This design run began with a nanobody aimed at Spore protein SP21 from Pelotomaculum. Both the structures and the outcomes described here are computer predictions, based on how a model rated each interface, and nothing was measured at the bench. Residues are numbered in sequence along each chain as shown, not by an antibody numbering scheme.

Target, Spore protein SP21: MNSDPTILAEESHSYPLMSGWPYSTSAMPGPWFGQNPVGAIIPKVDIIETDSSVIYIFDLAGADSSKIELEISASEISIKAPVATPDNKHLNDRYIYQERPKGTYARLLAPPANVNLDEVKADFKDGILKVNFPKLSRRS

Starting nanobody: EVQLVESGGGLVQTGDSLRLSCAASGSLDGDYSMAWFRQAPGKQRELVARVYNDFLTQYADFAKVRFTISRDTAKQTVYLQMSSLRPEDTAVYYCAVRIDGVEYWGQGTQVTVSS

A model of the two together, with the target as the first chain:
Amino acid sequence: MNSDPTILAEESHSYPLMSGWPYSTSAMPGPWFGQNPVGAIIPKVDIIETDSSVIYIFDLAGADSSKIELEISASEISIKAPVATPDNKHLNDRYIYQERPKGTYARLLAPPANVNLDEVKADFKDGILKVNFPKLSRRS
Amino acid sequence: EVQLVESGGGLVQTGDSLRLSCAASGSLDGDYSMAWFRQAPGKQRELVARVYNDFLTQYADFAKVRFTISRDTAKQTVYLQMSSLRPEDTAVYYCAVRIDGVEYWGQGTQVTVSS
């Protein structure tokens, strides 16, 4: 049983530390934004609280599902996911117009406070990554 | 029923590397996690690292830099690559599988790091 979630990290690709992100009181959903590295695509995130869970919902449209990397610790969430390259069945194909970003989705975030990190689950479907953080059991 | 067999433990010196393996026998259908825990003498068992499906990994803060978890789904085997070992890493290391709310545990493998 996890007693207290804490988040302590600061690096060139990380956000200031805090003792678990207090998802109910922040004017911004946490201080986890950093500079976008050259070639990195920062996935958008929605964060939902349910009766039993906190759910992070990431937009990874076009990501190659076989290459998604999601790492979670008490102090951070790290996401990396390369954008899938279109299937090129004709060797002389070339882009005429290209607006979709190339590269890799990448983002560092703080996990929410008061969750059971031993029970985190994740699912990727239809370009959406959902990360489910079950809340800690109440003491009473 | 799932049975787990750990291997790879032993006595090593500070700074050495070790690779632990844990193979699951029996069917693992659906979504499941595989994990490594450790328990030093007189201390509570603690998570080292966990992998869920093919892309979610979790690490305890002490393991984040020095340890790497991976799995081979076809062999139903999870690995823990430990580097830069320290005497405080001395513990019994346990493999665990969780599926459908049920936990299965291995017998543990001893890792001893001498100074």

In the starting model, the nanobody leaned mostly on its second binding loop, CDR2. The backbone of binder residues F55, T57 and Y59 paired with target residues L70 and I72, much as neighboring strands do in a sheet. The F55 side chain sat among target residues I68, A122, F124 and L129, a largely greasy patch, with L56 beside it on L70 and V120. Charged residues worked around the rim: binder K64 paired with target E76, and binder R98, from CDR3, with target E119. Binder R50 bonded to the backbone of target V120. Swaps were then tried in turn, each on the best design so far.

The first swap was Y59->H, near the end of CDR2. The tyrosine's listed contact was backbone pairing with target I72. The predicted consequence of Y59->H was much stronger binding, so H59 was carried forward. The new histidine hydrogen-bonded to target E71 through both backbone and side chain. Elsewhere, binder R50 gained a salt bridge with target D118 and T57 a hydrogen bond to E71, while K64 lost one to S75. A polar side chain that can carry positive charge probably suits the acidic E71.

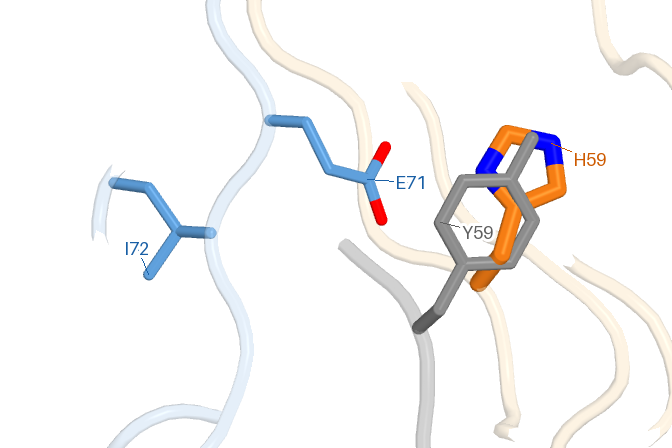
Y59->H in close-up, with the old side chain in gray, the new one in orange and target residues E71 and I72 in blue. These views use one predicted model apiece and draw its polar contacts as dashes; some don't hold up in repeat predictions, and the text doesn't count them.

Next came R50->Y, also in CDR2. In the running best, this arginine packed against target D118 and formed a salt bridge with it. Binding verdict for R50->Y in the binder: much worse, by prediction. The model found no placement it trusted, so there were no new contacts to read. Tyrosine has no positive charge to offer D118, which is the likeliest problem.

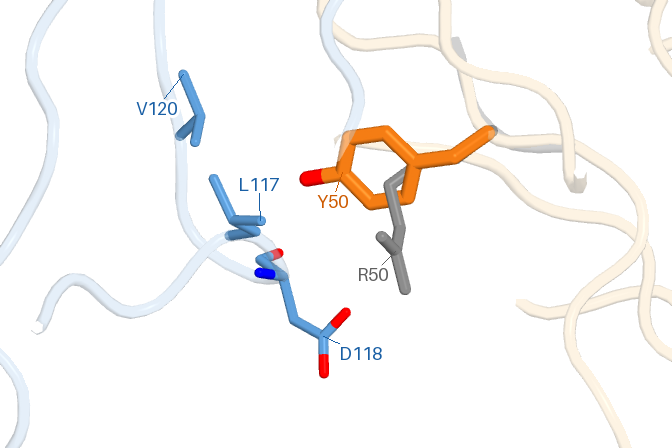
R50->Y laid onto the earlier design's pose, near target residues L117, D118 and V120.

R98->Y moved the test to CDR3, where the arginine packed on target E119 and held it in a salt bridge. The R98->Y variant was predicted to bind far less strongly than the running best. Again the model settled on no reliable pose. The swap traded a positive charge for a neutral ring opposite an acidic residue, and that loss may explain the drop.

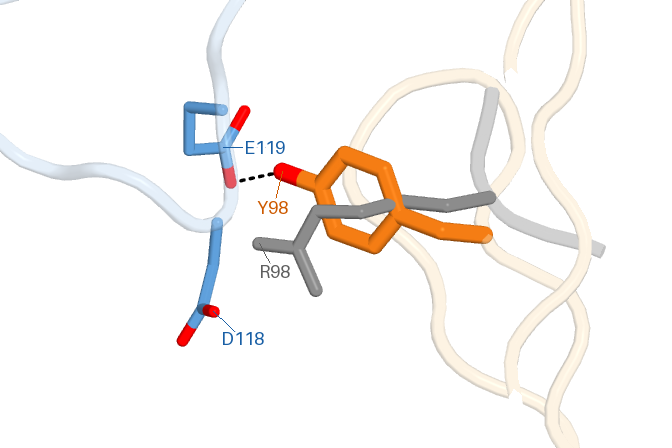
R98->Y in close-up, with target residues D118 and E119.

The following variant was D54->W/H59->Y. D54 had no steady contact with the target, while H59 held E71 through its hydrogen bonds. The predicted consequence of D54->W/H59->Y was much weaker binding. W54 did find contacts, on target S65, S66 and I68, and Y59 returned to backbone pairing with I72 while packing on E71. But binder T57 lost its hydrogen bond to E71, and Q58 and R98 lost packing on I72 and E119. Losing the polar links to E71 probably hurt, though the tryptophan's share can't be separated.

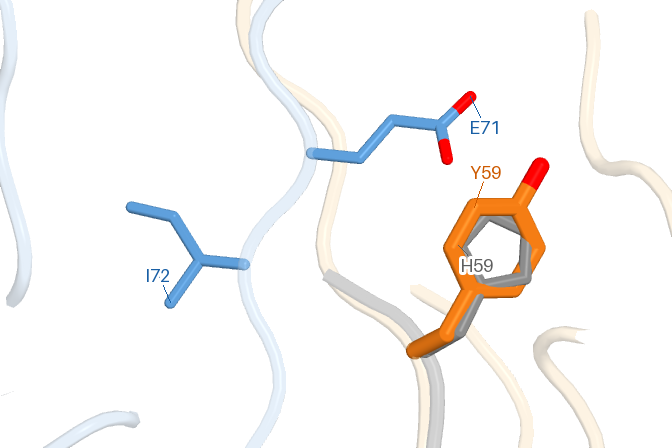
H59->Y from the D54->W/H59->Y variant, with target residues E71 and I72.

F55->K/H59->R changed two CDR2 positions. F55 packed against target I68, L70, A122, D123, F124 and L129, and its backbone paired with L70; H59 bonded to E71. Binding verdict for F55->K/H59->R in the binder: much worse, as modelled. Neither new residue had a dependable pose. A charged lysine is a poor match for a mostly greasy patch, which may be the main trouble, but the two swaps were never tested apart.

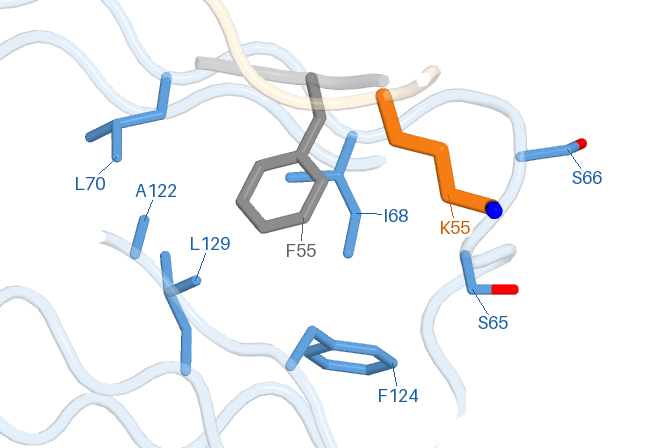
F55->K from the F55->K/H59->R variant, among target residues S65, S66, I68, L70, A122, F124 and L129.

R50->D/Y52->S altered two more CDR2 residues. R50 had its salt bridge with target D118, and Y52 packed on target K121 and A122. The model predicted that the R50->D/Y52->S variant binds much less strongly. No trustworthy pose emerged. Putting an aspartate where the arginine had faced D118 would set like charge near like, a plausible cause, although the small serine also gave up the tyrosine's ring and may share the blame.

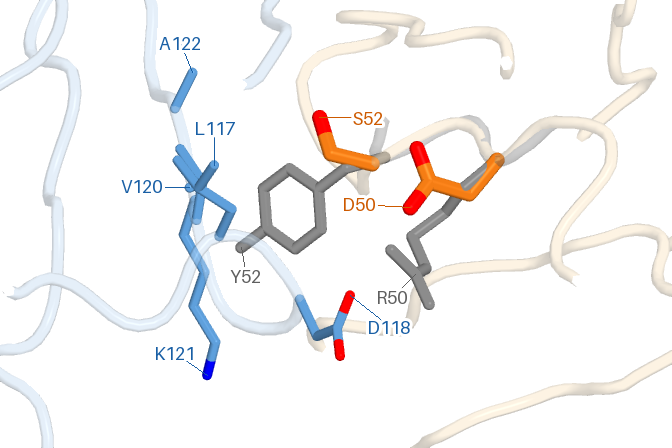
R50->D/Y52->S laid onto the earlier design's pose, near target residues L117, D118, V120, K121 and A122.

Y52->M tested position 52 alone, where the tyrosine packed on target K121 and A122. The predicted consequence of Y52->M was weaker binding, a plain loss rather than a collapse. M52 made only marginal contact with D118 and V120, although binder H59 now packed on E71. Methionine is greasy but has no aromatic ring, and the flat ring may be what this spot rewards.

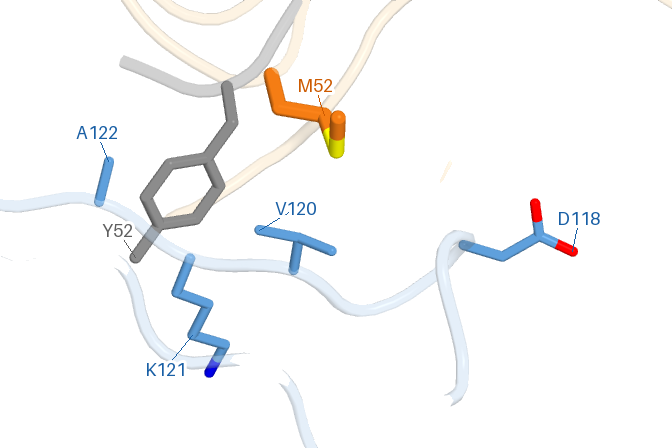
Y52->M in close-up, with target residues D118, V120, K121 and A122.

R98->W returned to the CDR3 arginine and its salt bridge with target E119. Binding verdict for R98->W in the binder: much worse, according to the model's prediction. There was no confident placement for the tryptophan. Like the tyrosine tried here before, it brought an aromatic ring but no positive charge, so the missing charge is again the simplest explanation.

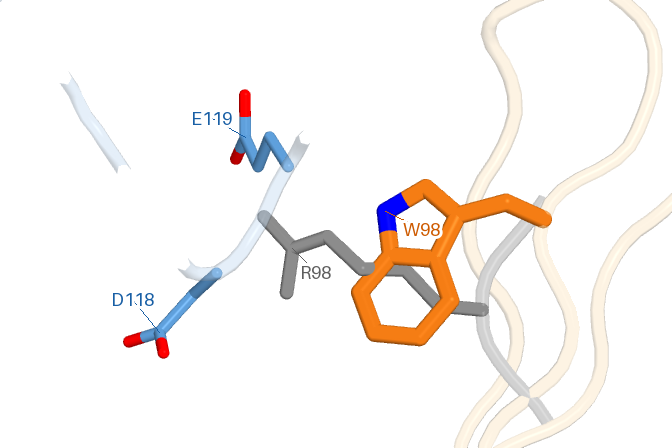
R98->W in close-up, with target residues D118 and E119.

Y52->N put a small polar side chain in place of the tyrosine on target K121 and A122. The Y52->N variant was predicted to bind less strongly, another plain loss. N52 just grazed V120, and binder R98 no longer packed on E119. Asparagine is smaller than tyrosine and has no ring, so it likely covered too little of the surface.

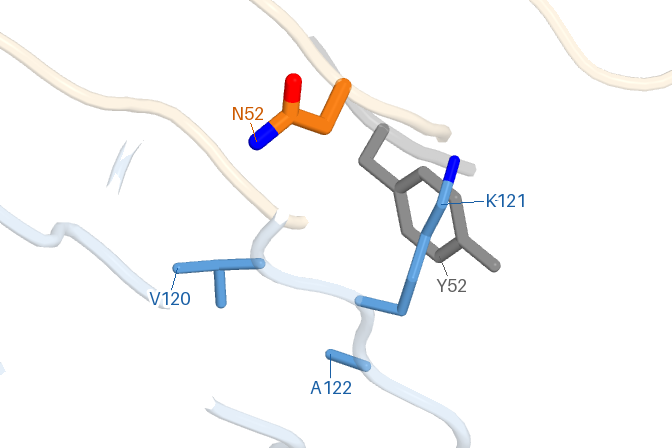
Y52->N in close-up, with target residues V120, K121 and A122.

R50->A trimmed the arginine that bridged to target D118 down to a single methyl group. The predicted consequence of R50->A was much weaker binding. The model offered no pose worth interpreting. Alanine adds neither bulk nor an opposing charge, so the result fits the idea that the missing positive charge is what matters.

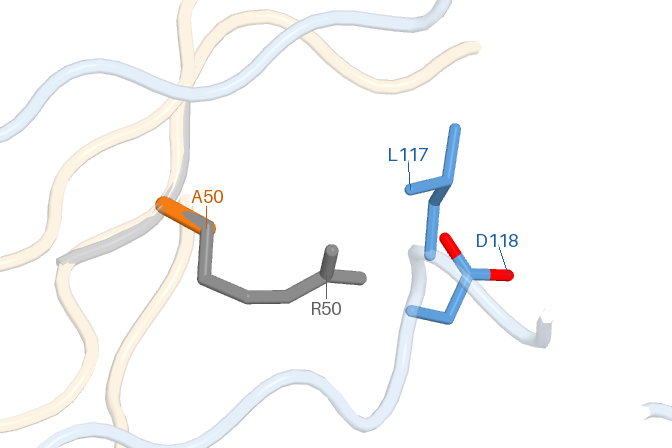
R50->A laid onto the earlier design's pose, near target residues L117 and D118.

F55->L/L56->M kept both positions greasy. F55 filled the patch around I68, L70, A122, F124 and L129, while L56 packed on target L70, I72, V120, K121 and A122. Binding verdict for F55->L/L56->M in the binder: worse, by prediction. M56 kept all of its predecessor's contacts, but L55 packed only on I68, holding on to its backbone pairing with L70. The smaller leucine probably filled the patch poorly, though the pairing of swaps leaves some doubt.

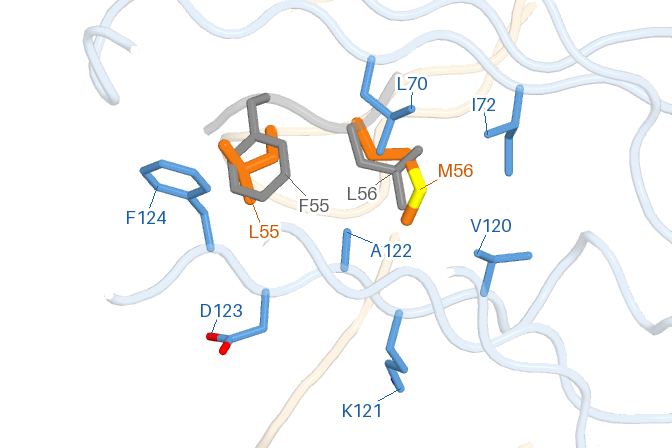
F55->L/L56->M in close-up, with target residues L70, I72, V120, K121, A122, D123 and F124.

L56->I was a subtler change at the neighboring position, where leucine touched target L70, I72, V120, K121 and A122. The L56->I variant was predicted to bind far less strongly. I56 lost V120 and K121, and binder F55 lost its packing on L70, D123 and F124, while H59 gained packing on E71. Isoleucine is just as greasy and much the same size, so the difference in shape is the likely culprit.

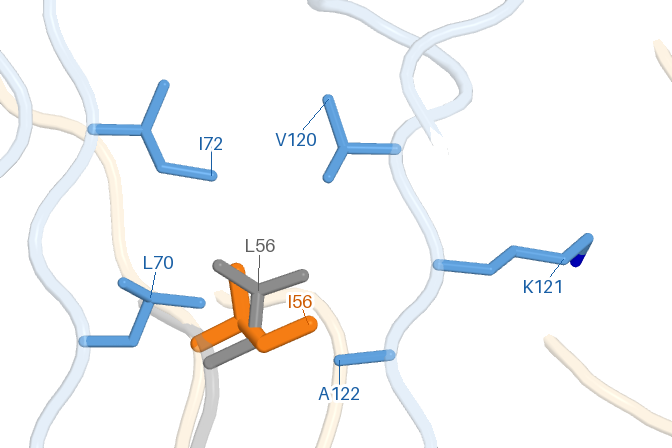
L56->I in close-up, with target residues L70, I72, V120, K121 and A122.

F55->W/L56->D enlarged one side chain and charged the other, at the same two positions facing the greasy patch and target L70, I72 and V120. The predicted consequence of F55->W/L56->D was much weaker binding. Neither residue was placed with confidence. An acidic group beside greasy neighbors is a likely cause, but the bulkier tryptophan may have contributed.

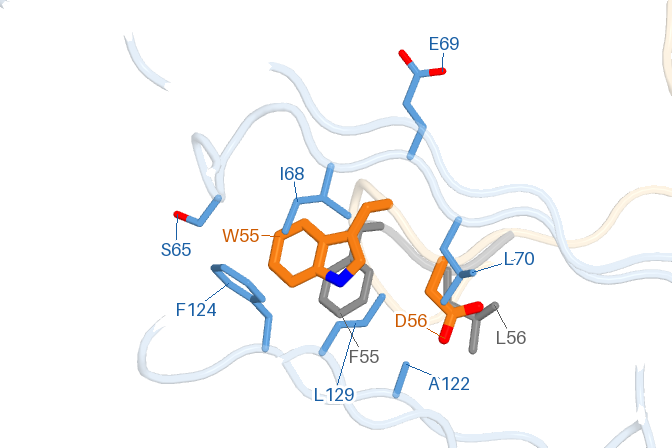
F55->W/L56->D laid onto the earlier design's pose, near target residues S65, I68, E69, L70, A122, F124 and L129.

Y52->F removed only the hydroxyl from the tyrosine that packed on target K121 and A122. Binding verdict for Y52->F in the binder: improved, as modelled, and F52 joined H59 in the running best. The ring now packed on D118 and V120, H59 packed on E71, and K64 regained a hydrogen bond to S75. Keeping the ring while shedding a polar group probably suited the contact with V120.

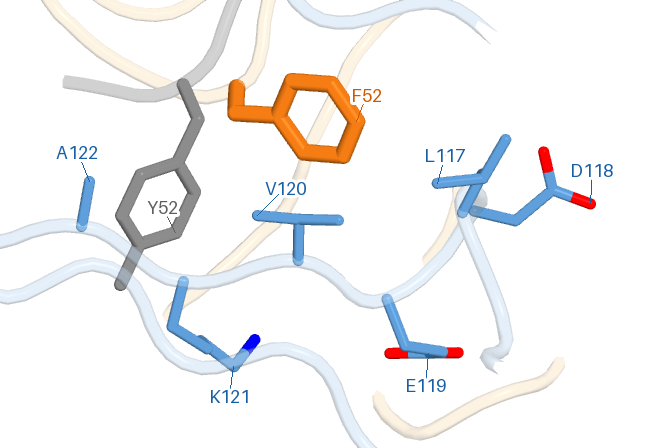
Y52->F in close-up, with target residues L117, D118, E119, V120, K121 and A122.

T57->S/Q58->Y changed two adjacent CDR2 residues. T57 paired through its backbone with target L70 and I72 and hydrogen-bonded to E71; Q58 packed on I72. The T57->S/Q58->Y variant was predicted to bind more strongly, and both swaps were kept. S57 held the backbone pairing but lost the bond to E71, while Y58 spread over I72, S73 and L117. Binder N53 also lost its bond to A122's backbone. The tyrosine's larger surface may account for the gain, but the swaps weren't separated.

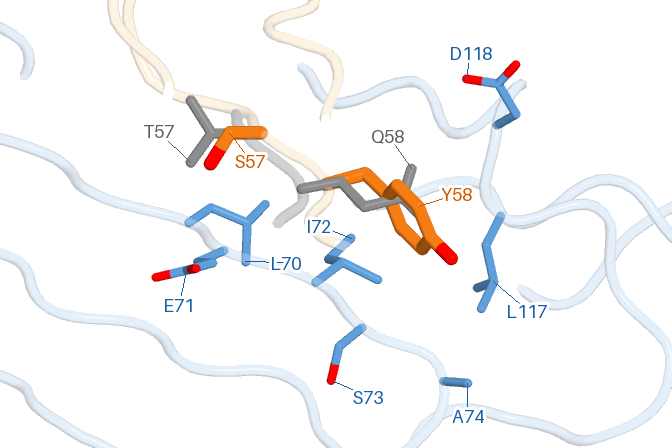
T57->S/Q58->Y in close-up, with target residues L70, E71, I72, S73, A74, L117 and D118.

That variant was the overall best, carrying Y52->F, T57->S, Q58->Y and Y59->H, and it was predicted to bind far more strongly than the starting design.

Final nanobody: EVQLVESGGGLVQTGDSLRLSCAASGSLDGDYSMAWFRQAPGKQRELVARVFNDFLSYHADFAKVRFTISRDTAKQTVYLQMSSLRPEDTAVYYCAVRIDGVEYWGQGTQVTVSS

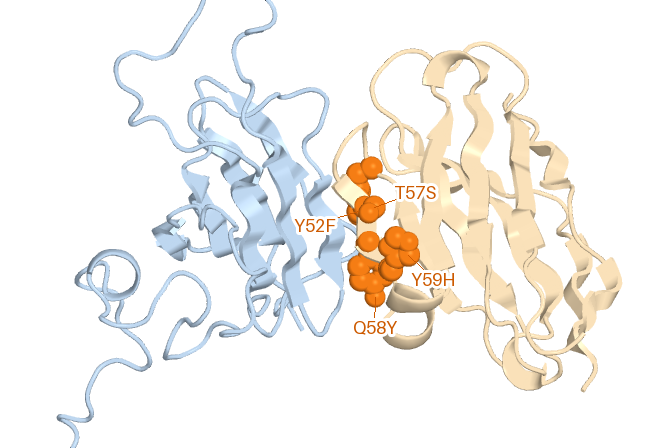
The whole final complex, with the target in pale blue, the binder in pale orange and the side chains that differ from the start as orange spheres.

What does this target want from a binder? The predictions favor a CDR2 whose backbone pairs with target L70 and I72, and a phenylalanine at 55 in the greasy patch around I68, L70, A122 and L129. Lysine, leucine and tryptophan there all came with predicted losses, though always beside a second swap. Position 56 favors leucine: isoleucine alone was costly, and methionine and aspartate fared badly in pairs.

Positive charge matters at the acidic rim. Arginine at 50 bridges to D118, and every replacement tried was predicted to be much worse. Arginine at 98 faced E119 in the earlier models and D118 in the final one; neither aromatic substitute worked there in the predictions, and lysine was never tried. Binder K64, left unchanged, still pairs with E76.

Position 52 favors an aromatic ring, phenylalanine over tyrosine, with methionine and asparagine both predicted to be weaker. Histidine is favored over tyrosine at 59, although the final model shows only its backbone pairing with I72, so the link to E71 may not be the whole story. Tyrosine at 58 looks promising for its broader contact, with the doubt that serine at 57 arrived alongside it. Above all, the predictions advise against removing the arginines that face D118 and E119, or putting charge into the greasy patch.